Client: The target is a DUF433 domain-containing protein from unclassified Moorena.

Target sequence: MSIQQITTEYIAIDPDYCYGKPRIAGTRMPVAAIAEMYLEMKESLEEIAHKYDLSLAQVHGAMAYYTKGNREQGTGNRE

Starting nanobody, numbered sequentially: QVQLVESGGGLVQAGGSLRLSCVVSGSISGYYDIGWYRQAPGKQRELVAAIESFGSTYYVDSVKGRFTISKDNAKKTVYLQMNSLKPEDTADYFCNLESYSRGGQDVWGQGTQVTVSS

Structure prediction before any mutation:
Amino acid sequence: MSIQQITTEYIAIDPDYCYGKPRIAGTRMPVAAIAEMYLEMKESLEEIAHKYDLSLAQVHGAMAYYTKGNREQGTGNRE
Amino acid sequence: QVQLVESGGGLVQAGGSLRLSCVVSGSISGYYDIGWYRQAPGKQRELVAAIESFGSTYYVDSVKGRFTISKDNAKKTVYLQMNSLKPEDTADYFCNLESYSRGGQDVWGQGTQVTVSS
């Protein structure tokens, strides 16, 4: 199943950039990288935002998009 | 400052294999993607394969099934395993690093030549 193409205020999908993967709009930051840092590397969203010069709104928007895309596969990726 | 050094190029017969290496040195803050590009004489540089920091990969259709990109984080090295090589794969191969940071660094290596003879 393809990722839902709901482009929010914070997320862009452009087939001509970043191999068409969802990213934070105006940046090269993939949504999946935010999710990996938060869920697997256990970095806080505040640390991620500071490290990459992103707003908290951008980072939360990426996580919201990621969790919506994963709902068909279960909720085990969120803690 | 970040530097990329490619190696592993050479002359190989059609059907043969080569493994290219891209060693990342210097201080890197945060995460980044690595891509392999190639450029034949008189042509534009084109993406061949890419690997994201967290392991997702991409391949151009002409190399799918023949090339495999991988990484070894401990050695700060990204590999391109090239199998079933064809004369049309002949090119200079370049490693590129693209930082996730705002304003992102775009760093290129000096390239390694791959020549595939028929």
């Amino acid at each position: 199943m393809s990722i839902q193409q709901i482009t929010t205020e914070y997320i862009a999908i452009d087939p001509d950039y970043c191999y068409g993967k969802p990213r934070i709009a105006g940046t090269r930051m993939p949504v999946a990288a935010i999710a990996e840092m938060y869920l697997e590397m256990k970095e806080s969203l505040e640390e991620i935002a500071h490290k990459y010069d992103l707003s908290l709104a951008q980072v939360h928007g990426a996580m919201a998009y990621y969790t919506k895309g994963n709902r068909e596969q279960g909720t085990g990726n969120r803690e | 400052q970040v530097q990329l050094v490619e190696s592993g190029g050479g002359l190989v017969q059609a059907g043969g294999s080569l493994r290219l290496s891209c060693v990342v040195s210097g201080s890197i803050s945060g995460y980044y993607d690595i891509g392999w590009y190639r450029q034949a004489p008189g042509k534009q540089r084109e993406l061949v394969a890419a690997i994201e920091s967290f392991g997702s990969t991409y391949y151009v259709d002409s190399v799918k099934g023949r090339f495999t990109i991988s990484k070894d984080n401990a050695k700060k090295t990204v590999y391109l395993q090239m199998n079933s090589l064809k004369p049309e794969d002949t090119a200079d191969y370049f490693c590129n690093l693209e930082s996730y940071s705002r304003g992102g660094q775009d760093v290129w290596g000096q390239g390694t030549q791959v020549t595939v003879s028929s």

Consultant: Every structure and binding outcome here is a computational prediction, not an assay result.

Client: Is the R102N variant predicted to bind more strongly than the starting nanobody?

Consultant: No, about equally. With either arginine or asparagine at this CDR3 position, the binder has no reliable placement on the target, so there are no contacts to compare. The starting sequence remains the parent, the best design so far.

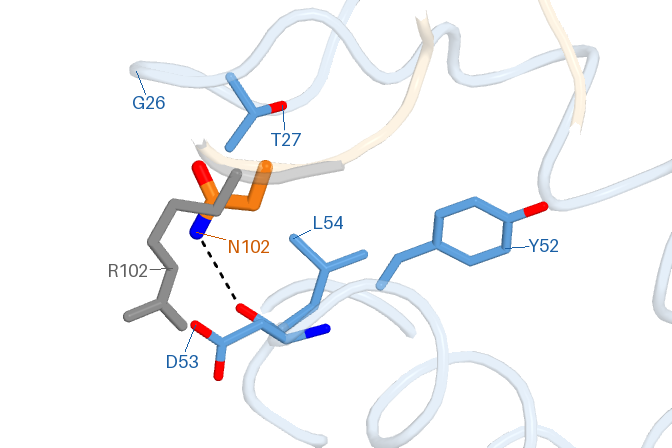
R102N near target T27, Y52 and D53, with the old side chain gray, the new one orange and target residues blue. Each close-up shows one of several predicted models, with close polar atoms joined by dashes; only those that persist from model to model count as bonds in the text.

Client: Does predicted binding get worse or better with E98R?

Consultant: Most likely neither. Reversing this CDR3 charge leaves the binding mode unresolved, and the parent stays.

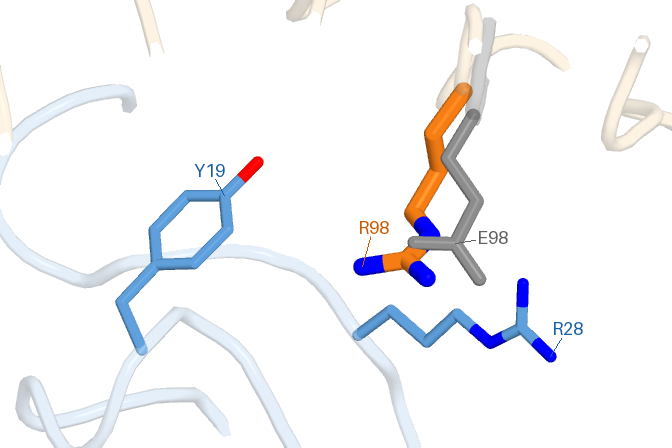
E98R with target Y19 and R28.

Client: Is binding lost with D33I?

Consultant: No, a gain is predicted. The previously unplaced binder now settles on the target, with its CDR1 isoleucine just grazing target Y19. A hydrophobic side chain plausibly suits that aromatic neighbor better than a carboxylate, which is costly to strip of water. This design becomes the parent.

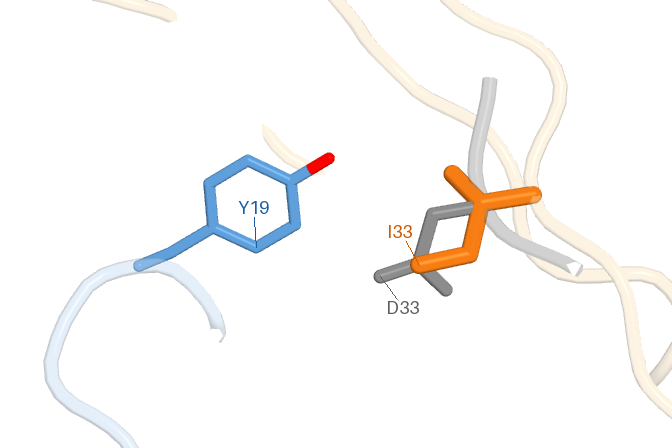
D33I with target Y19.

Client: Is Y31V+Y58F a stronger binder than the parent?

Consultant: No, it is predicted to be far weaker. In the parent, CDR1's Y31 lies against target M29, P30, A33 and Y52, with a backbone hydrogen bond to that tyrosine, while CDR2's Y58 rests on target Y19. The variant has no dependable placement. Valine may be too small to replace the ring, but the two replacements cannot be judged separately.

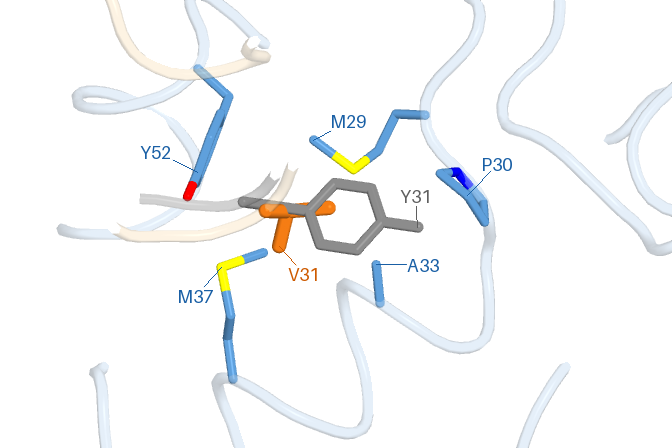
Y31V with target M29, P30, A33, M37 and Y52.

Client: Does binding get worse or better with Y58F+Y100V?

Consultant: Much worse, the prediction says. The parent's Y100, in CDR3, sits against target R28, M29 and Y52. With that ring and the hydroxyl of binder Y58 gone, no convincing complex forms. This design shares Y58F with the previous one, so neither valine can be blamed alone.

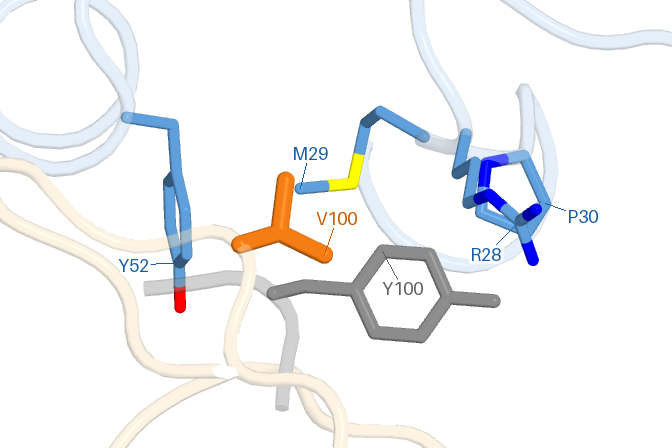
Y100V with target R28, M29, P30 and Y52.

Client: Is binding lost with E52D+Q105R?

Consultant: No, a large gain is predicted. One replacement shortens a CDR2 acid and the other adds a positive charge to CDR3, yet neither position holds a lasting target contact before or after. Elsewhere, binder A50 now meets target Y19, and binder F54 leaves target A33. These shifts do not readily explain the gain. Both replacements enter the parent.

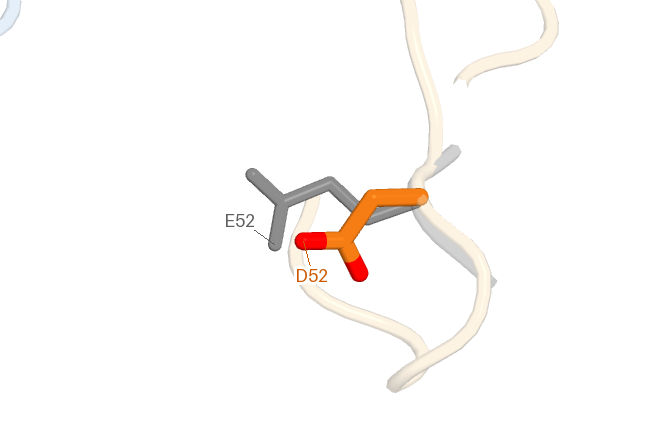
E52D, with no target residue close enough to draw.

Client: Is I33L a stronger binder than this parent?

Consultant: No, far weaker in the prediction. Leucine touches target Y19 as isoleucine does, but binder A50 loses its contact with that ring. The two side chains are the same size, so the location of the branch probably matters to the fit.

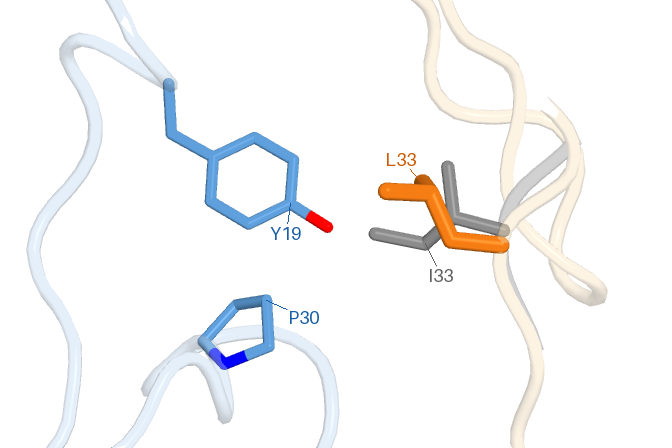
I33L with target Y19 and P30.

Client: Can you tell me whether binding gets worse or better with Y100Q?

Consultant: It is expected to get much worse. Glutamine still lies against target R28, M29 and Y52, but lacks the tyrosine's hydrogen bond to the backbone of target R28. Binder F54 regains target A33. A flexible polar amide seems a poor substitute for a broad ring on this patch.

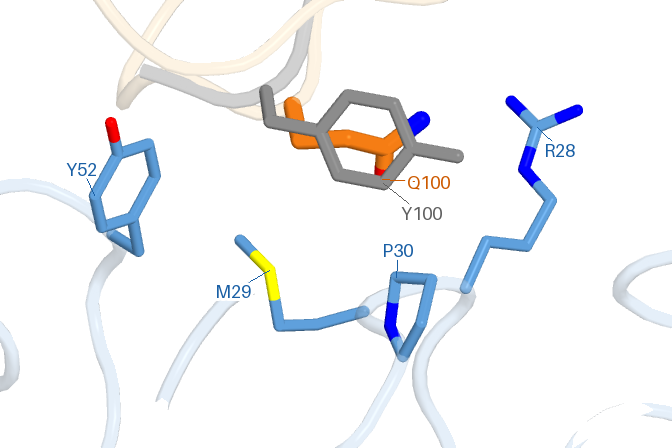
Y100Q with target R28, M29, P30 and Y52.

Client: Is binding lost with F54V+R102Q?

Consultant: Yes, predicted binding declines sharply. The parent's F54, in CDR2, covers target E36, M37 and M41. Its R102 forms a salt bridge with target D53 and hydrogen bonds to the backbones of target H50 and K51. The variant cannot be placed reliably, perhaps through losing hydrophobic surface, positive charge or both.

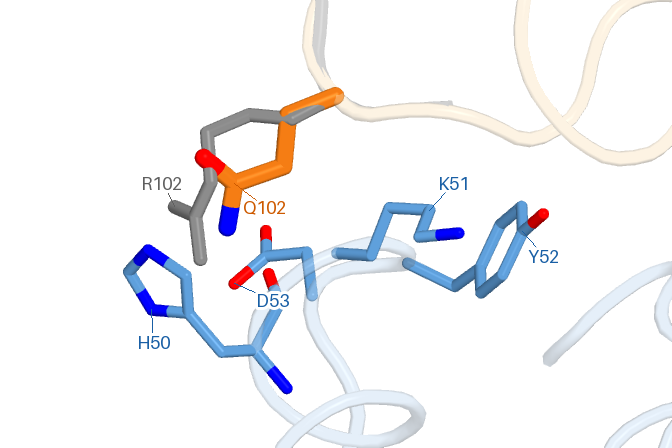
R102Q laid onto the parent's pose, with target H50, K51, Y52 and D53.

Client: Is Y100L a stronger binder than the parent?

Consultant: No, it is predicted to be weaker. Leucine keeps contact with target R28 and M29, but loses target Y52 and the hydrogen bond. Binder D106 also loses its salt bridge to target R28, while binder F54 picks up target A33. The penalty is milder than with glutamine, suggesting that hydrophobic character does part of tyrosine's job.

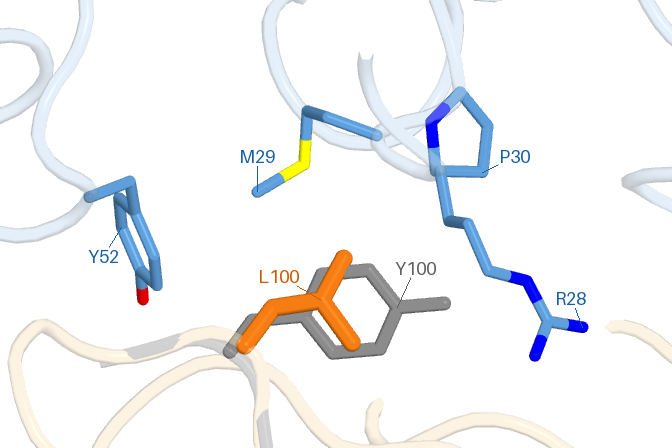
Y100L with target R28, M29, P30 and Y52.

Client: Does binding get worse or better with E98R on the current parent?

Consultant: Much worse, by the prediction. The glutamate rests against target R28 and forms a salt bridge with it. Arginine keeps the contact but brings two positive charges together, which probably repel. The same replacement may look neutral in the starting nanobody because that has no settled interface to disturb.

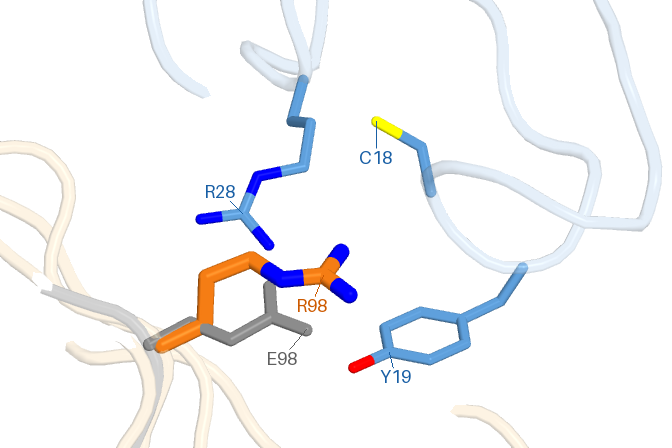
E98R with target C18, Y19 and R28.

Client: Is binding lost with A50V+E98D?

Consultant: Yes, modelled binding falls steeply. Valine, like alanine, touches target Y19 from CDR2, and aspartate keeps the salt bridge to target R28 but no longer lies against it. Binder I33 loses target Y19, and binder D106 loses its bridge to target R28. Either added bulk or shortened reach could unsettle these neighbors.

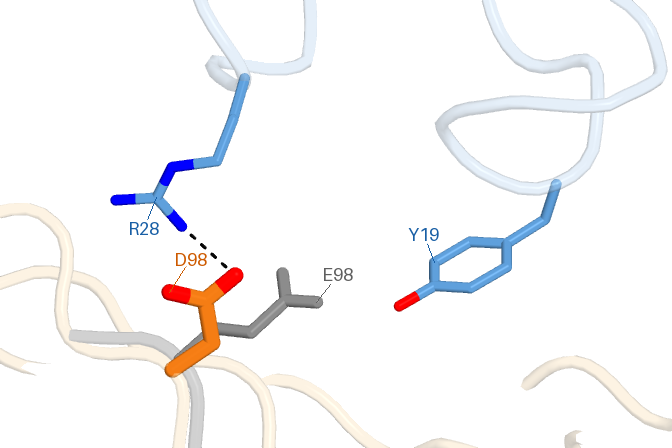
E98D with target Y19 and R28.

Client: Is G30W+D106A a stronger binder than the parent?

Consultant: No, it is computed to be far weaker. The parent's G30, in CDR1, only brushes target Y52, and its D106 pairs with target R28. The variant finds no clear binding mode. Tryptophan may crowd the site and alanine cannot form the salt bridge, but their shares of the loss are unknown.

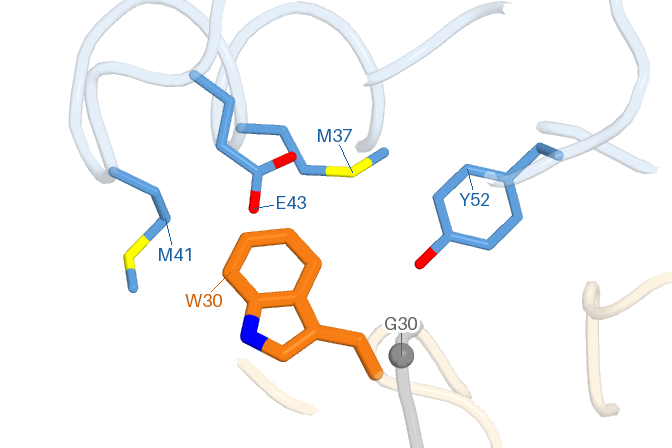
G30W with target M37, M41, E43 and Y52.

Client: Does binding get worse or better with I33D+I34M?

Consultant: Worse is the prediction. Aspartate gives up the isoleucine's contact with target Y19, and the bridge from binder D106 to target R28 disappears. Binder position 34 makes no persistent contact either way. This fits a preference for isoleucine at binder position 33, though methionine could contribute indirectly.

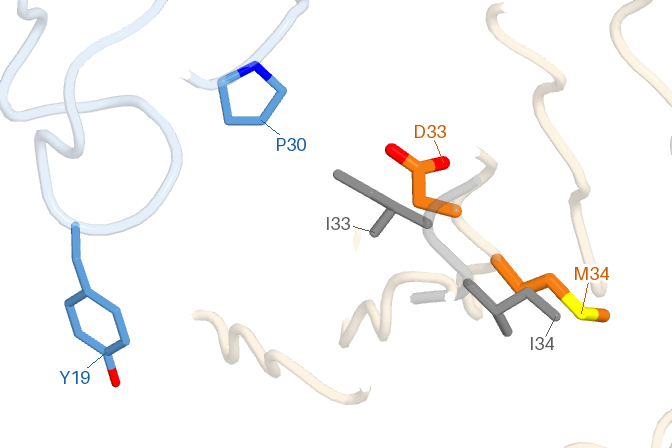
I33D+I34M with target Y19 and P30.

Client: Is binding lost with S99N?

Consultant: No, it is predicted to improve. Both serine and asparagine hydrogen bond to target R28 through their own backbone in CDR3. Binder E98 actually loses its salt bridge to that arginine while still resting against it, so the contacts do not explain the gain. S99N joins the parent.

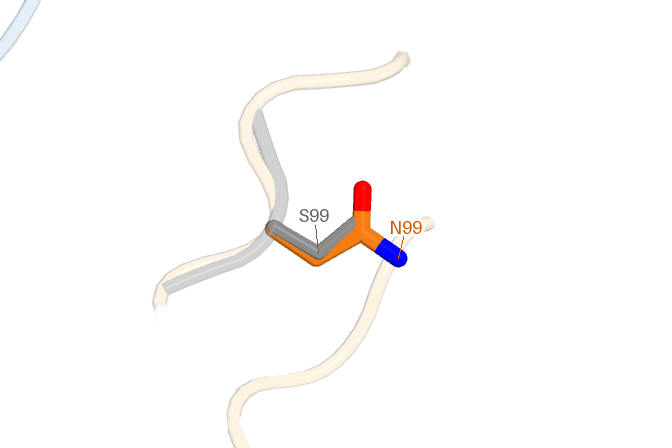
S99N, with no target residue close enough to draw.

Client: Is R102Y a stronger binder than this parent?

Consultant: No, weaker in the prediction. Tyrosine retains the backbone-to-backbone hydrogen bond with target K51 and still touches target D53. It loses the salt bridge to that aspartate, along with the packing and hydrogen bond at target H50, and binder E98 slips off target R28. Arginine's charge and reach appear to matter more than bulk alone.

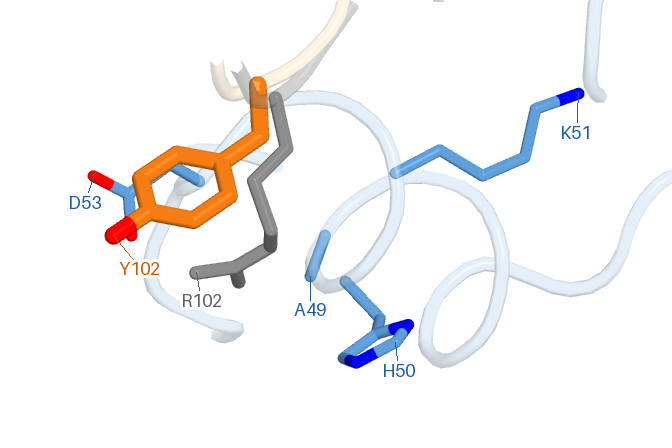
R102Y with target A49, H50, K51 and D53.

Client: Does binding get worse or better with E98M+R102Y?

Consultant: Much worse, as modelled. Tyrosine gives up the same arginine contacts as before, while methionine lies against target R28 as glutamate does. Binder Y100 gains target P30, but binder I33 loses target Y19. Since R102Y alone costs less, methionine probably adds a penalty, perhaps because an acid suits the surroundings of target R28 even without a direct bridge.

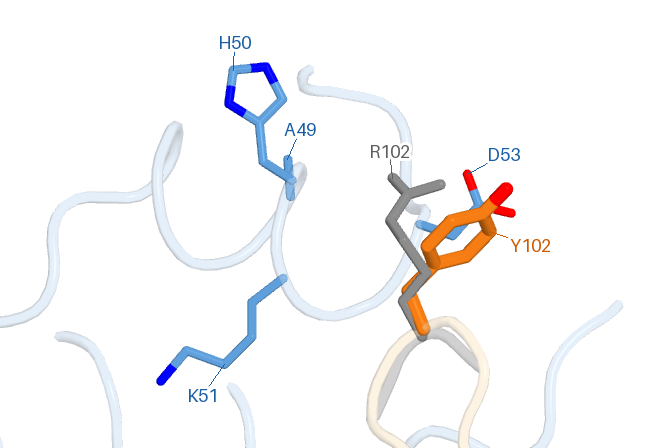
R102Y in the paired design, with target A49, H50, K51 and D53.

Client: Is binding lost with E98D alone?

Consultant: Yes, predicted binding declines greatly. Aspartate trades glutamate's packing against target R28 for a salt bridge. Meanwhile binder D106 loses its own bridge to that arginine, and binder I33 leaves target Y19. Both losses also occur with A50V+E98D, suggesting that the shorter acid reaches its partner at the expense of the surrounding fit.

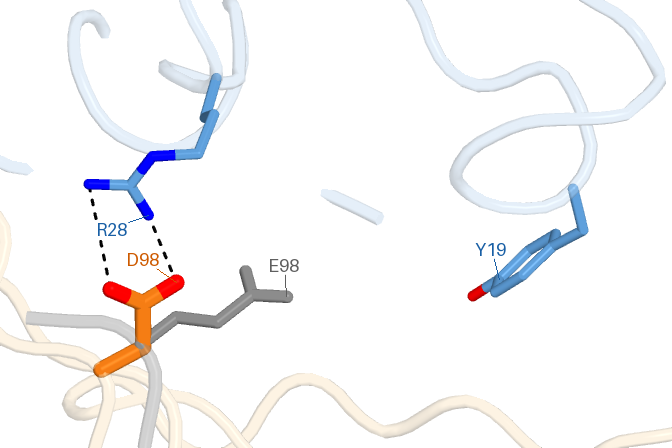
E98D with target Y19 and R28.

Client: Is D106T a stronger binder than the parent?

Consultant: No, it is expected to be far weaker. The CDR3 aspartate forms a salt bridge with target R28, whereas neutral threonine makes no stable contact. With no other replacement involved, this points to that charge pair as an important anchor.

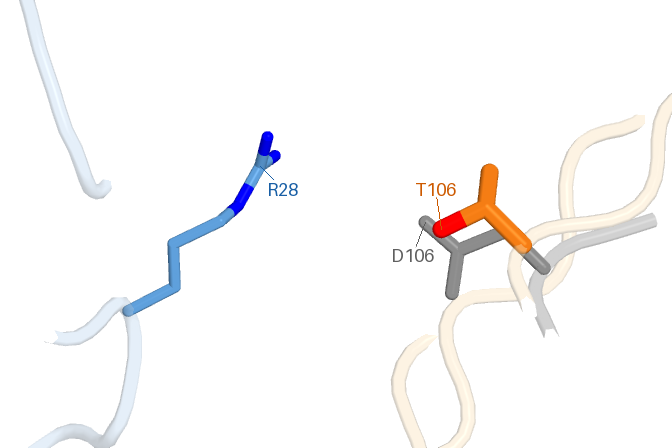
D106T with target R28.

Client: Which design is best overall?

Consultant: The one carrying D33I+E52D+S99N+Q105R. It has a confidently modelled interface and is predicted to bind far better than the starting nanobody.

Its sequence: QVQLVESGGGLVQAGGSLRLSCVVSGSISGYYIIGWYRQAPGKQRELVAAIDSFGSTYYVDSVKGRFTISKDNAKKTVYLQMNSLKPEDTADYFCNLENYSRGGRDVWGQGTQVTVSS

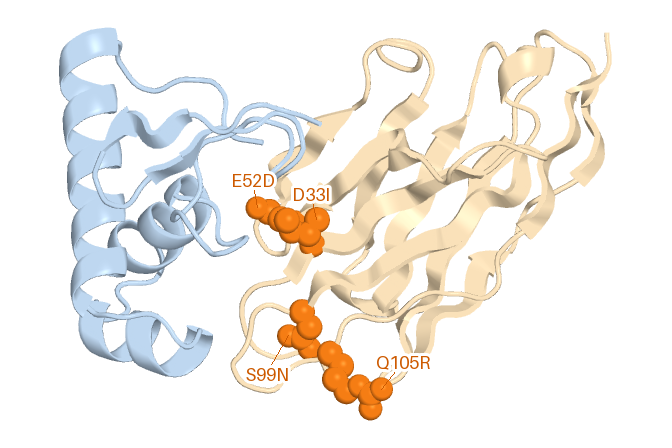
The whole final complex, with the target pale blue, the binder pale orange and side chains that differ from the start as orange spheres.

Client: What does this target want from a binder?

Consultant: The predictions favor a close hydrophobic fit around target Y19, supplied by binder I33, A50, Y58 and framework L47. They also favor aromatic rings over the target's methionines: binder Y31 on target M29 and M37, binder F54 on target M37 and M41, and binder Y100 on target M29 and Y52. Among these binder residues, single replacements support only I33 and Y100.

Around target R28, they favor aspartate at binder position 106, glutamate at 98 and asparagine at 99, while target H50 and D53 suit arginine at binder position 102. The binder's D52 and R105 are favored as a pair, for unclear reasons.

On the binder, the predictions argue against leucine or aspartate at 33, giving up the tyrosine at 100, neutralizing 102 or 106, and shortening the acid or reversing its charge at 98. Even a new salt bridge can be a poor trade when neighboring contacts are lost with it.